Side-chain swaps in a nanobody designed against Parvibaculum LolA

This site on LolA, the outer membrane lipoprotein carrier protein of Parvibaculum, posed a problem of mixed chemistry. Methionine, leucine, isoleucine and phenylalanine side chains lay among charged groups and exposed backbone, so a binder had to cover greasy surface without leaving polar atoms buried and unpaired. Every structure and effect described here was computed, not measured.

Target sequence: MRRALLVGLTVVPLALPAQAATCPMPDEIREEAVTRSFTQERHIEGMSRPLKSEGVLRAEDGRIAWHMLKPFDVETVITAEGITEAVDGGAPQPVSAGPANMGAGIARAAAALMRGQWTELETIFDVSPPVILESGEWKIMLTPVQERMKSVLGTIMVRGCEDVTHVEIGGESGDRQVIEFAPADVAP

Starting nanobody: QVQLVESGGGLVQPGGSLRLSCAASRSIDLMVLVGWYRQAPGKERESVASHDRKNIEDYADSVKGRFTISRDNAKNTVYLQMNSLKPEDTAVYYCTTLGEYEINRSWGQGTQVTVSS

Folding the sequences together gives this model.
Amino acid sequence: MRRALLVGLTVVPLALPAQAATCPMPDEIREEAVTRSFTQERHIEGMSRPLKSEGVLRAEDGRIAWHMLKPFDVETVITAEGITEAVDGGAPQPVSAGPANMGAGIARAAAALMRGQWTELETIFDVSPPVILESGEWKIMLTPVQERMKSVLGTIMVRGCEDVTHVEIGGESGDRQVIEFAPADVAP
Amino acid sequence: QVQLVESGGGLVQPGGSLRLSCAASRSIDLMVLVGWYRQAPGKERESVASHDRKNIEDYADSVKGRFTISRDNAKNTVYLQMNSLKPEDTAVYYCTTLGEYEINRSWGQGTQVTVSS
């Protein structure tokens, strides 16, 4: 009986994954002006596919513009004077700022976090302590302080690292909304 | 808030047709979704048909080829054309809409459809 030659197993060196730097805490994020592309998916119970849209968030100097670009062009502008909506580049029209306009709440929350406006954020929301995910990203929960807004909007989950990356809101009966922001260095 | 009022339900024989209407209190042109759900006695509410802003239609398998959703934005009205009706289509039919700025859908009070001999 001759021993079979052991075929040398070439050990391919496994490159250790490059560990990303620890994510900053969410209160360390500060942008003087925000411009972020986003995608939005609305998952509706009983539907086979989500509703998809795309847009841009712009925020600076007390003005927040939530500009949906696809499938339809709708720009929502939030200021101290109220909320307006412009369709297809038309004239802005006033819209309700009440509980029924909960999408404006999302835009305000995201803009405040990205701009480091924690005093404003905390007047609107109870902000949870950050939880660090396995990915190294932070996660916070935002719960509206006003009971009427809370009953409609629920609790918002926000996560990120150097930027806000995701916002998620649960709806009634298993409906939910997911917003994903492109990295800040990607032009719209 | 959007108020929704359904109409056009009633009693119909198997194989018959009905057209449901849903009048909205404000423009449906900007709704990201309009749709119809139904609830039979003792059952959970289920999706029947939906129509998004890209005019993409989605139907429950049980109604495909028999039911057609449509809308008339000028009249702020959503329709459900129901053909080849079967006894298992008996339910209360609810109109629903989802606005771009709303987390939760708006619902009508419902209209009864009864398919019986």
């Amino acid at each position: 009986m001759r021993r079979a030659l052991l075929v040398g197993l070439t050990v391919v060196p496994l490159a250790l994954p490059a560990q990303a730097a620890t994510c900053p805490m969410p209160d360390e994020i500060r942008e003087e002006a925000v411009t972020r592309s986003f995608t939005q998916e609305r998952h509706i119970e009983g539907m086979s596919r989500p509703l998809k849209s795309e847009g841009v968030l712009r925020a600076e100097d007390g003005r927040i513009a939530w500009h949906m670009l696809k499938p339809f062009d709708v720009e929502t502008v939030i200021t101290a004077e109220g909320i307006t909506e412009a369709v297809d580049g038309g004239a802005p029209q006033p819209v309700s700022a009440g509980p029924a306009n909960m999408g404006a709440g999302i835009a305000r929350a995201a803009a405040a976090l990205m701009r480091g406006q924690w005093t404003e954020l905390e007047t609107i929301f109870d902000v949870s302590p950050p939880v660090i995910l396995e990915s190294g990203e932070w996660k916070i929960m935002l719960t509206p302080v006003q009971e009427r807004m809370k009953s409609v909007l629920g609790t918002i989950m926000v996560r990120g690292c150097e930027d806000v990356t995701h916002v998620e809101i649960g709806g009634e009966s298993g409906d939910r909304q997911v917003i994903e922001f492109a990295p800040a260095d990607v032009a719209p | 808030q959007v108020q929704l009022v359904e109409s056009g339900g009633g009693l119909v024989q198997p194989g018959g047709s009905l057209r449901l209407s849903c009048a909205a209190s404000r423009s449906i042109d900007l709704m990201v979704l309009v749709g119809w759900y139904r609830q039979a006695p003792g059952k959970e509410r289920e999706s029947v048909a939906s129509h998004d802003r890209k005019n993409i239609e989605d139907y429950a398998d049980s109604v495909k080829g028999r039911f057609t959703i449509s809308r008339d934005n000028a009249k702020n009205t959503v329709y459900l054309q129901m053909n080849s009706l079967k006894p298992e289509d008996t339910a209360v039919y609810y109109c629903t809409t989802l606005g771009e700025y709303e987390i939760n859908r708006s619902w009508g009070q419902g209209t009864q459809v009864t398919v019986s001999s």

Numbering runs sequentially along each chain and follows no antibody scheme. At the start, the nanobody's CDR1 loop covered target I44, M47 and L51, CDR2 reached target P71 and F72, and CDR3 ran past target R42 toward D175. Each swap was made in the nanobody, on the best design so far, here called the parent sequence.

1. In terms of predicted binding, Y101S was an improvement over the starting design. The CDR3 tyrosine had rested against target T76, E85 and N101, hydrogen bonding to T76 and, through its backbone, to target M102 and G103. Serine instead hydrogen bonded to target E85. Elsewhere, binder V32 and E100 picked up target F72 and V74, respectively, while binder D58 lost its hydrogen bonds to target S48. A small polar residue may have let the loop settle more comfortably than the ring did. Y101S was carried forward.

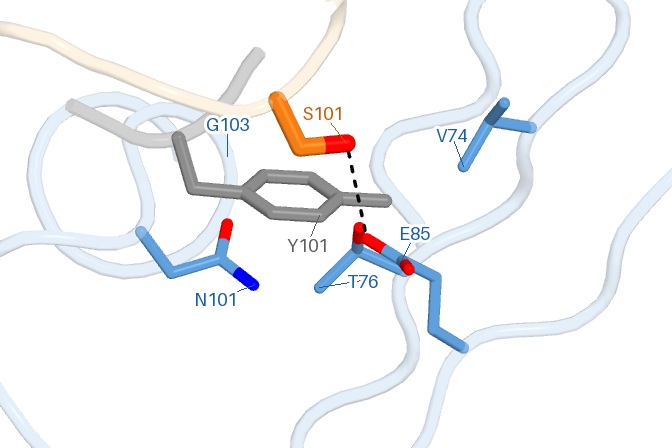
Y101S with target V74, T76, E85, N101 and G103, showing the old side chain in gray, the new one in orange and target residues in blue. These views use one predicted model apiece and draw its polar contacts as dashes; the description keeps to bonds found in a majority of the models.

2. The E100P variant was predicted to bind more weakly than the parent sequence. This CDR3 glutamate had formed a salt bridge with target R42 and lain along target M68, F72 and V74. Proline kept the backbone hydrogen bond to R42 and the V74 contact but gave up the rest, suggesting that its short ring could not replace glutamate's reach.

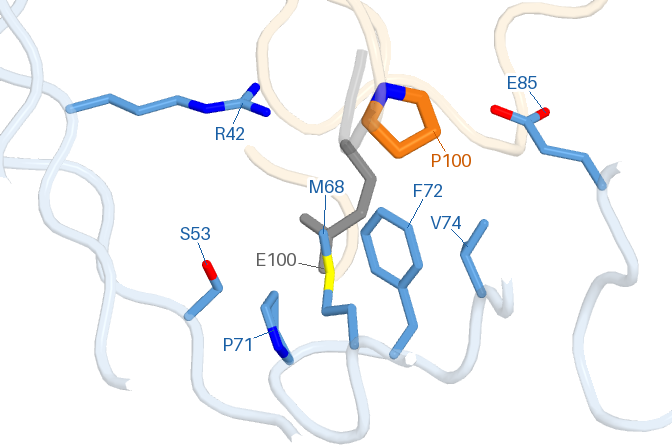
E100P among target residues including R42, M68, F72 and V74.

3. In the R105T variant, modelled recognition of LolA was poorer than in the parent sequence. The CDR3 arginine had done two jobs, leaning on target I44 and pairing with the carboxylate of target D175. Threonine managed only the first, so the missing salt bridge was the likely cost.

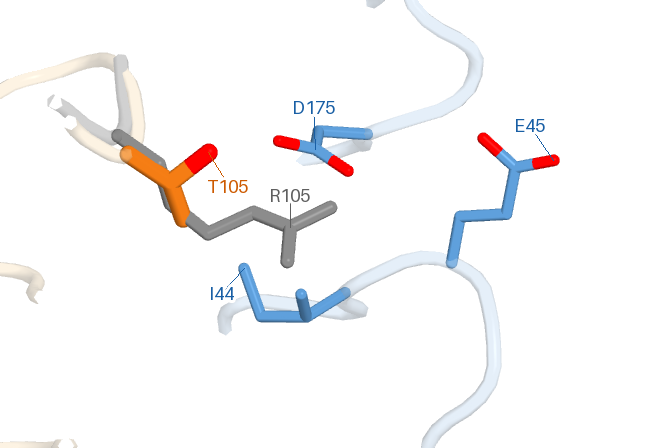
R105T beside target I44, E45 and D175.

4. For G99A, the computed change in binding was essentially nil. The CDR3 glycine had made a backbone hydrogen bond to target R42, which alanine only grazed, while binder Y37 gained a contact with target E45. The lost bond seemed either dispensable or compensated, and the parent sequence kept its glycine.

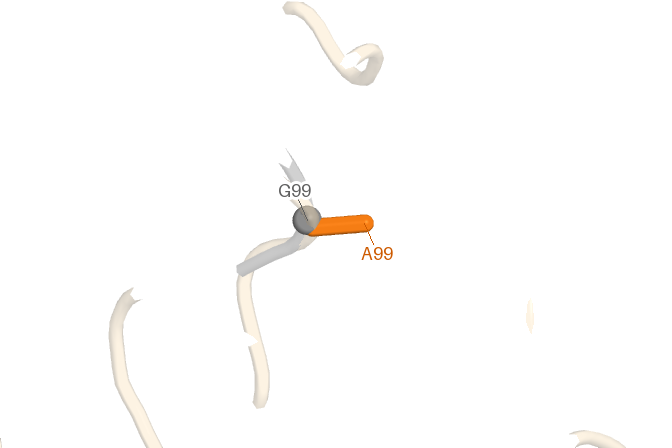
G99A, with no target residue near enough to be drawn.

5. The D58L swap hurt predicted binding. In the parent sequence, this CDR2 aspartate only brushed target S48, and leucine came no more firmly against target M47. Such marginal contacts did not explain the loss, although a greasy side chain left largely in water could have been unfavorable.

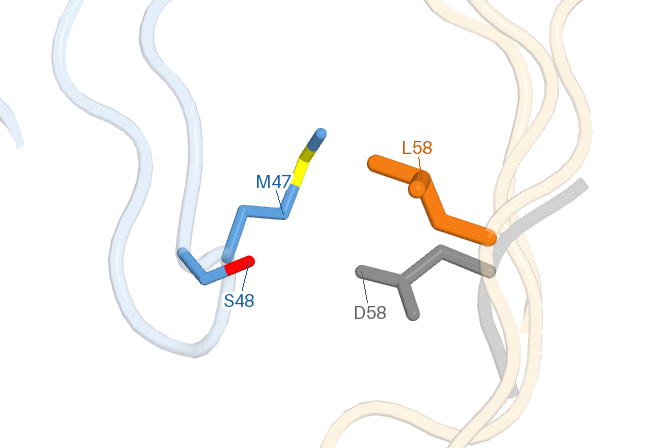
D58L near target M47 and S48.

6. For expected binding, L33G was a large step backward from the parent sequence. The CDR1 leucine had nestled against target I44, M47 and L51, a hydrophobic cluster well suited to its branched side chain. Glycine held no consistent contact, the nanobody shifted on the target, and binder N104 lost its hydrogen bond to the backbone of target V152. The leucine apparently helped to position the whole binder.

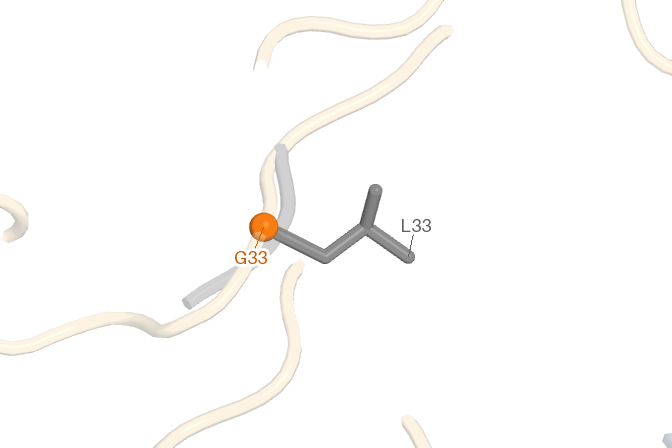
L33G, with the old binder superimposed on the new pose and no target residue near enough to be drawn.

7. The L98F variant had far weaker predicted binding than the parent sequence. Leucine at this CDR3 position had just skimmed target R42, I44 and L51, whereas phenylalanine pressed against all three. The added contact brought no benefit, perhaps because the rigid ring crowded a surface that binder L33 and the CDR3 backbone also used.

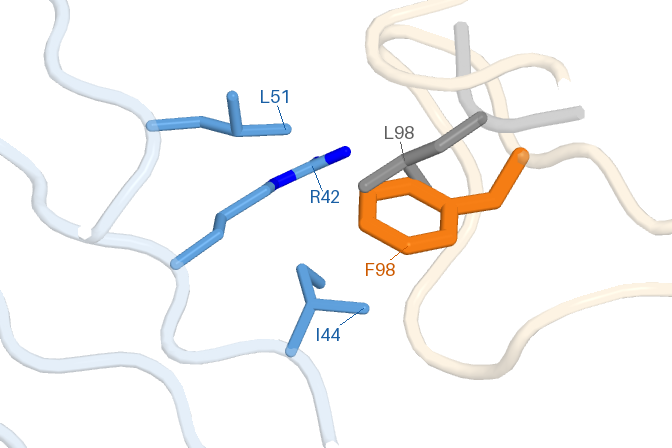
L98F against target R42, I44 and L51.

8. With R105L, computed recognition of the target was much poorer than in the parent sequence. Arginine had touched target I44 and formed a salt bridge with target D175, which leucine could not supply. The variant could not be placed reliably on LolA, so its contacts were unreadable, but the result agreed with the threonine swap in suggesting a need for the charge.

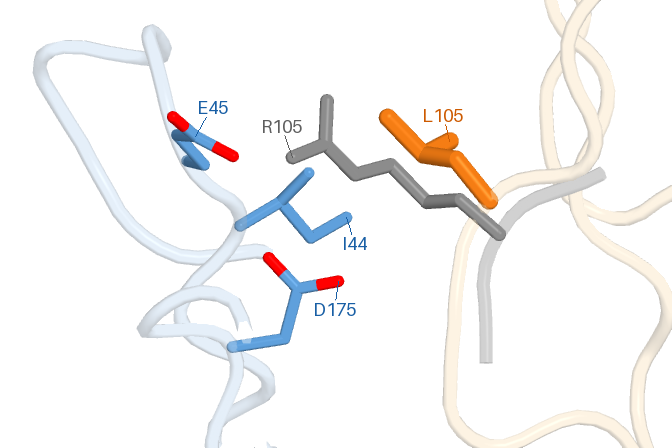
R105L with target I44, E45 and D175.

9. The predicted effect of L33S was a large decrease in binding. Where leucine had engaged target I44, M47 and L51, serine scarcely reached the first two. Neighboring contacts rearranged as well: binder V32 moved from target F72 to L51, binder L30 left target V87, and binder S47 left target G46. A small hydroxyl side chain was presumably a poor match for this oily patch.

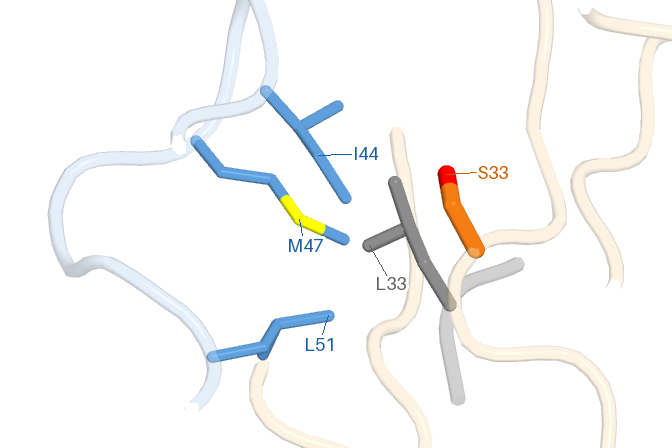
L33S facing target I44, M47 and L51.

10. The L33A swap weakened modelled binding. Alanine held on to target M47 but lost I44 and L51, although binder L98 and V32, respectively, took up contact with those two. The penalty was milder than with glycine or serine, consistent with a methyl group preserving part of leucine's hydrophobic role.

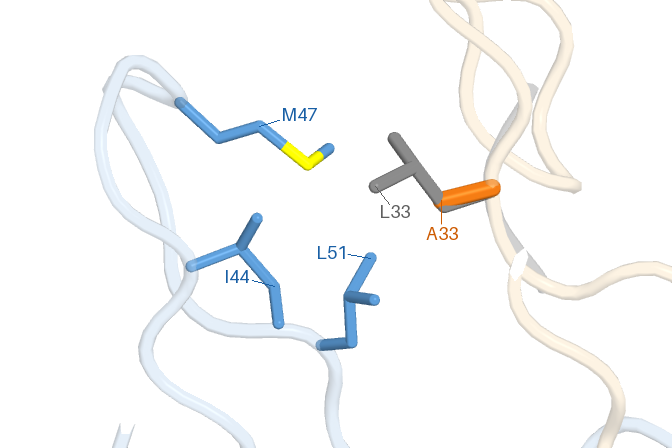
L33A facing target I44, M47 and L51.

11. As far as predicted binding went, R53V was an advance on the parent sequence. The CDR2 arginine had lain against target F72 without forming a salt bridge. Valine contacted both target P71 and F72, while binder E100 lost touch with target V74. A compact nonpolar side chain probably suited the proline and phenyl rings better than a long, charged one. R53V joined Y101S in the parent sequence.

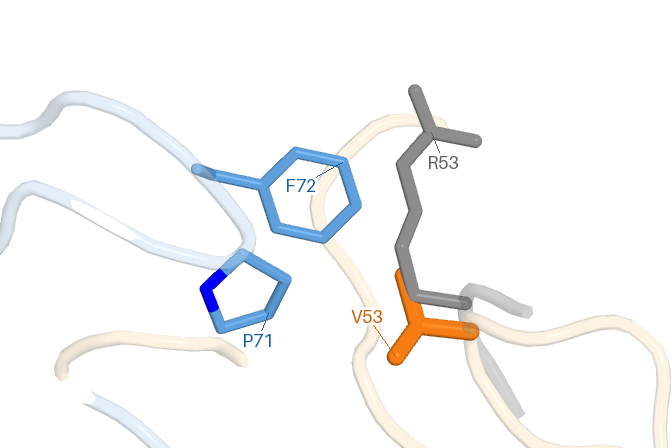
R53V beside target P71 and F72.

12. The G99I variant was expected to bind on par with the new parent sequence. Like alanine, isoleucine gave up the backbone hydrogen bond to target R42 and hardly met that residue. Meanwhile, binder L98 settled against R42, and binder I103 gained packing and a backbone hydrogen bond with target A100. These adjustments may have balanced the loss, and the swap was not kept.

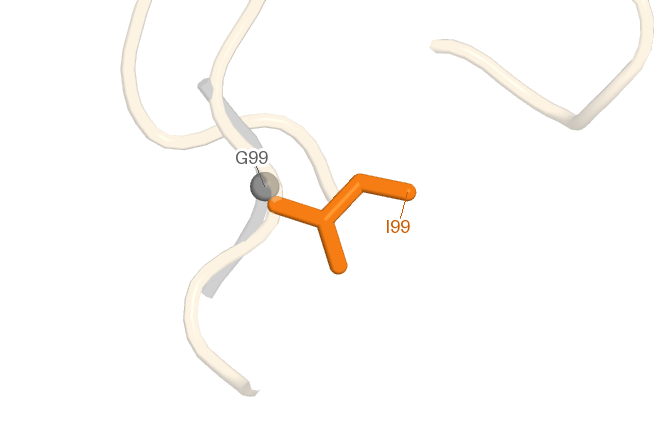
G99I, with no target residue close enough to appear.

13. When E100P was made again, now alongside R53V, predicted recognition was poorer than in the parent sequence. Here glutamate had contacted target M68, P71 and F72, with no salt bridge to target R42. Proline retained M68 and the backbone bond to R42 but traded P71 and F72 for target V74. A lost salt bridge therefore could not explain both proline results, whereas losing F72 or stiffening the loop could.

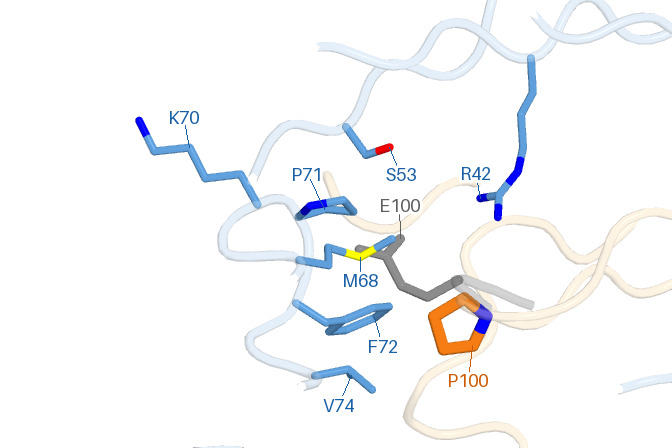
E100P among target residues including R42, M68, P71, F72 and V74.

14. For L98P, computed binding fell steeply. Leucine had made only glancing contact with target R42, I44 and L51, yet the proline variant had no dependable placement on the target. Proline removes a backbone NH and restricts the chain's geometry, so it may have distorted the base of CDR3. Together with the phenylalanine result, this suggested a position sensitive to shape.

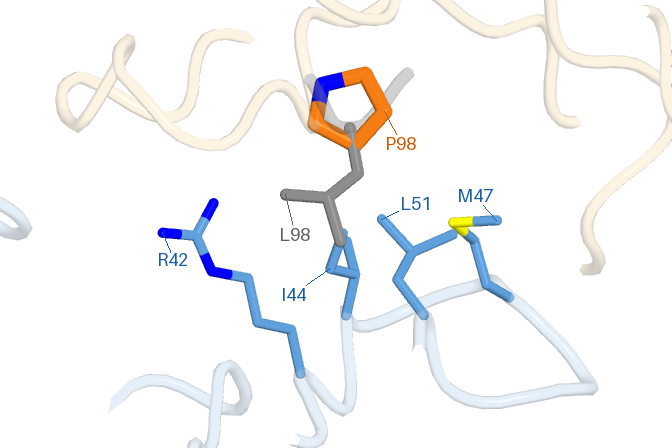
L98P near target R42, I44, M47 and L51.

15. The S101N swap was about neutral for predicted binding. In this parent sequence, serine made a main-chain hydrogen bond with target M102. Asparagine kept it and added hydrogen bonds to target T76 and E85, which may only have repaid the cost of stripping water from its amide. Since tyrosine had also bonded to T76, its bulk remained the likelier drawback. Serine was retained.

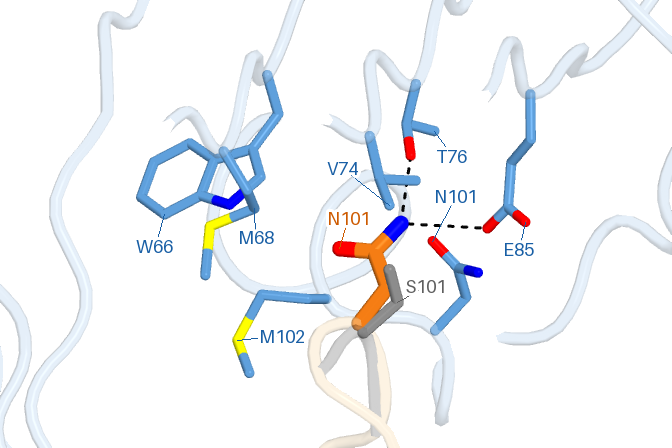
S101N among target residues including T76, E85, N101 and M102.

The best design overall was Y101S+R53V. It was predicted to bind far better than the starting nanobody, and its interface was modelled with confidence.

Final sequence: QVQLVESGGGLVQPGGSLRLSCAASRSIDLMVLVGWYRQAPGKERESVASHDVKNIEDYADSVKGRFTISRDNAKNTVYLQMNSLKPEDTAVYYCTTLGESEINRSWGQGTQVTVSS

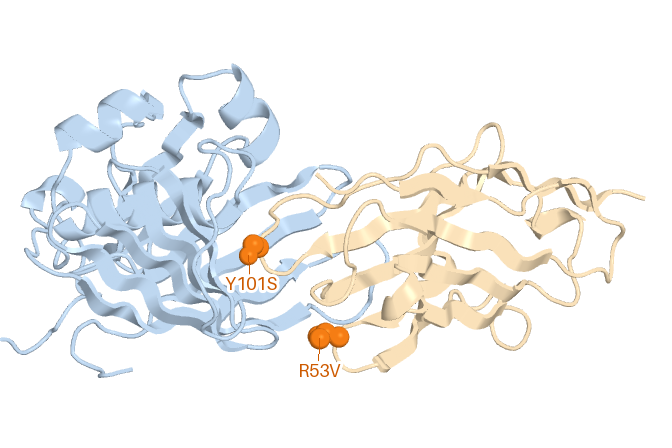
The whole final complex, with LolA in pale blue, the nanobody in pale orange and the side chains changed by Y101S+R53V as orange spheres.

The predictions favored a binder with a hydrophobic anchor and a well-placed charge: leucine at binder position 33 against target I44, M47 and L51, and arginine at binder position 105 paired with target D175. They also favored a compact nonpolar residue at binder position 53 against target P71 and F72, glutamate over proline at position 100 beside target R42 and F72, and a small polar residue, serine or asparagine, at position 101. Binder position 99 accepted alanine or isoleucine without gain. The swaps to avoid in the binder were shrinking L33, removing the charge of R105, putting proline at 98 or 100, enlarging L98 to phenylalanine and replacing D58 with leucine. On this surface, side chains that fitted the local shape and chemistry appeared to count for more than added contacts did.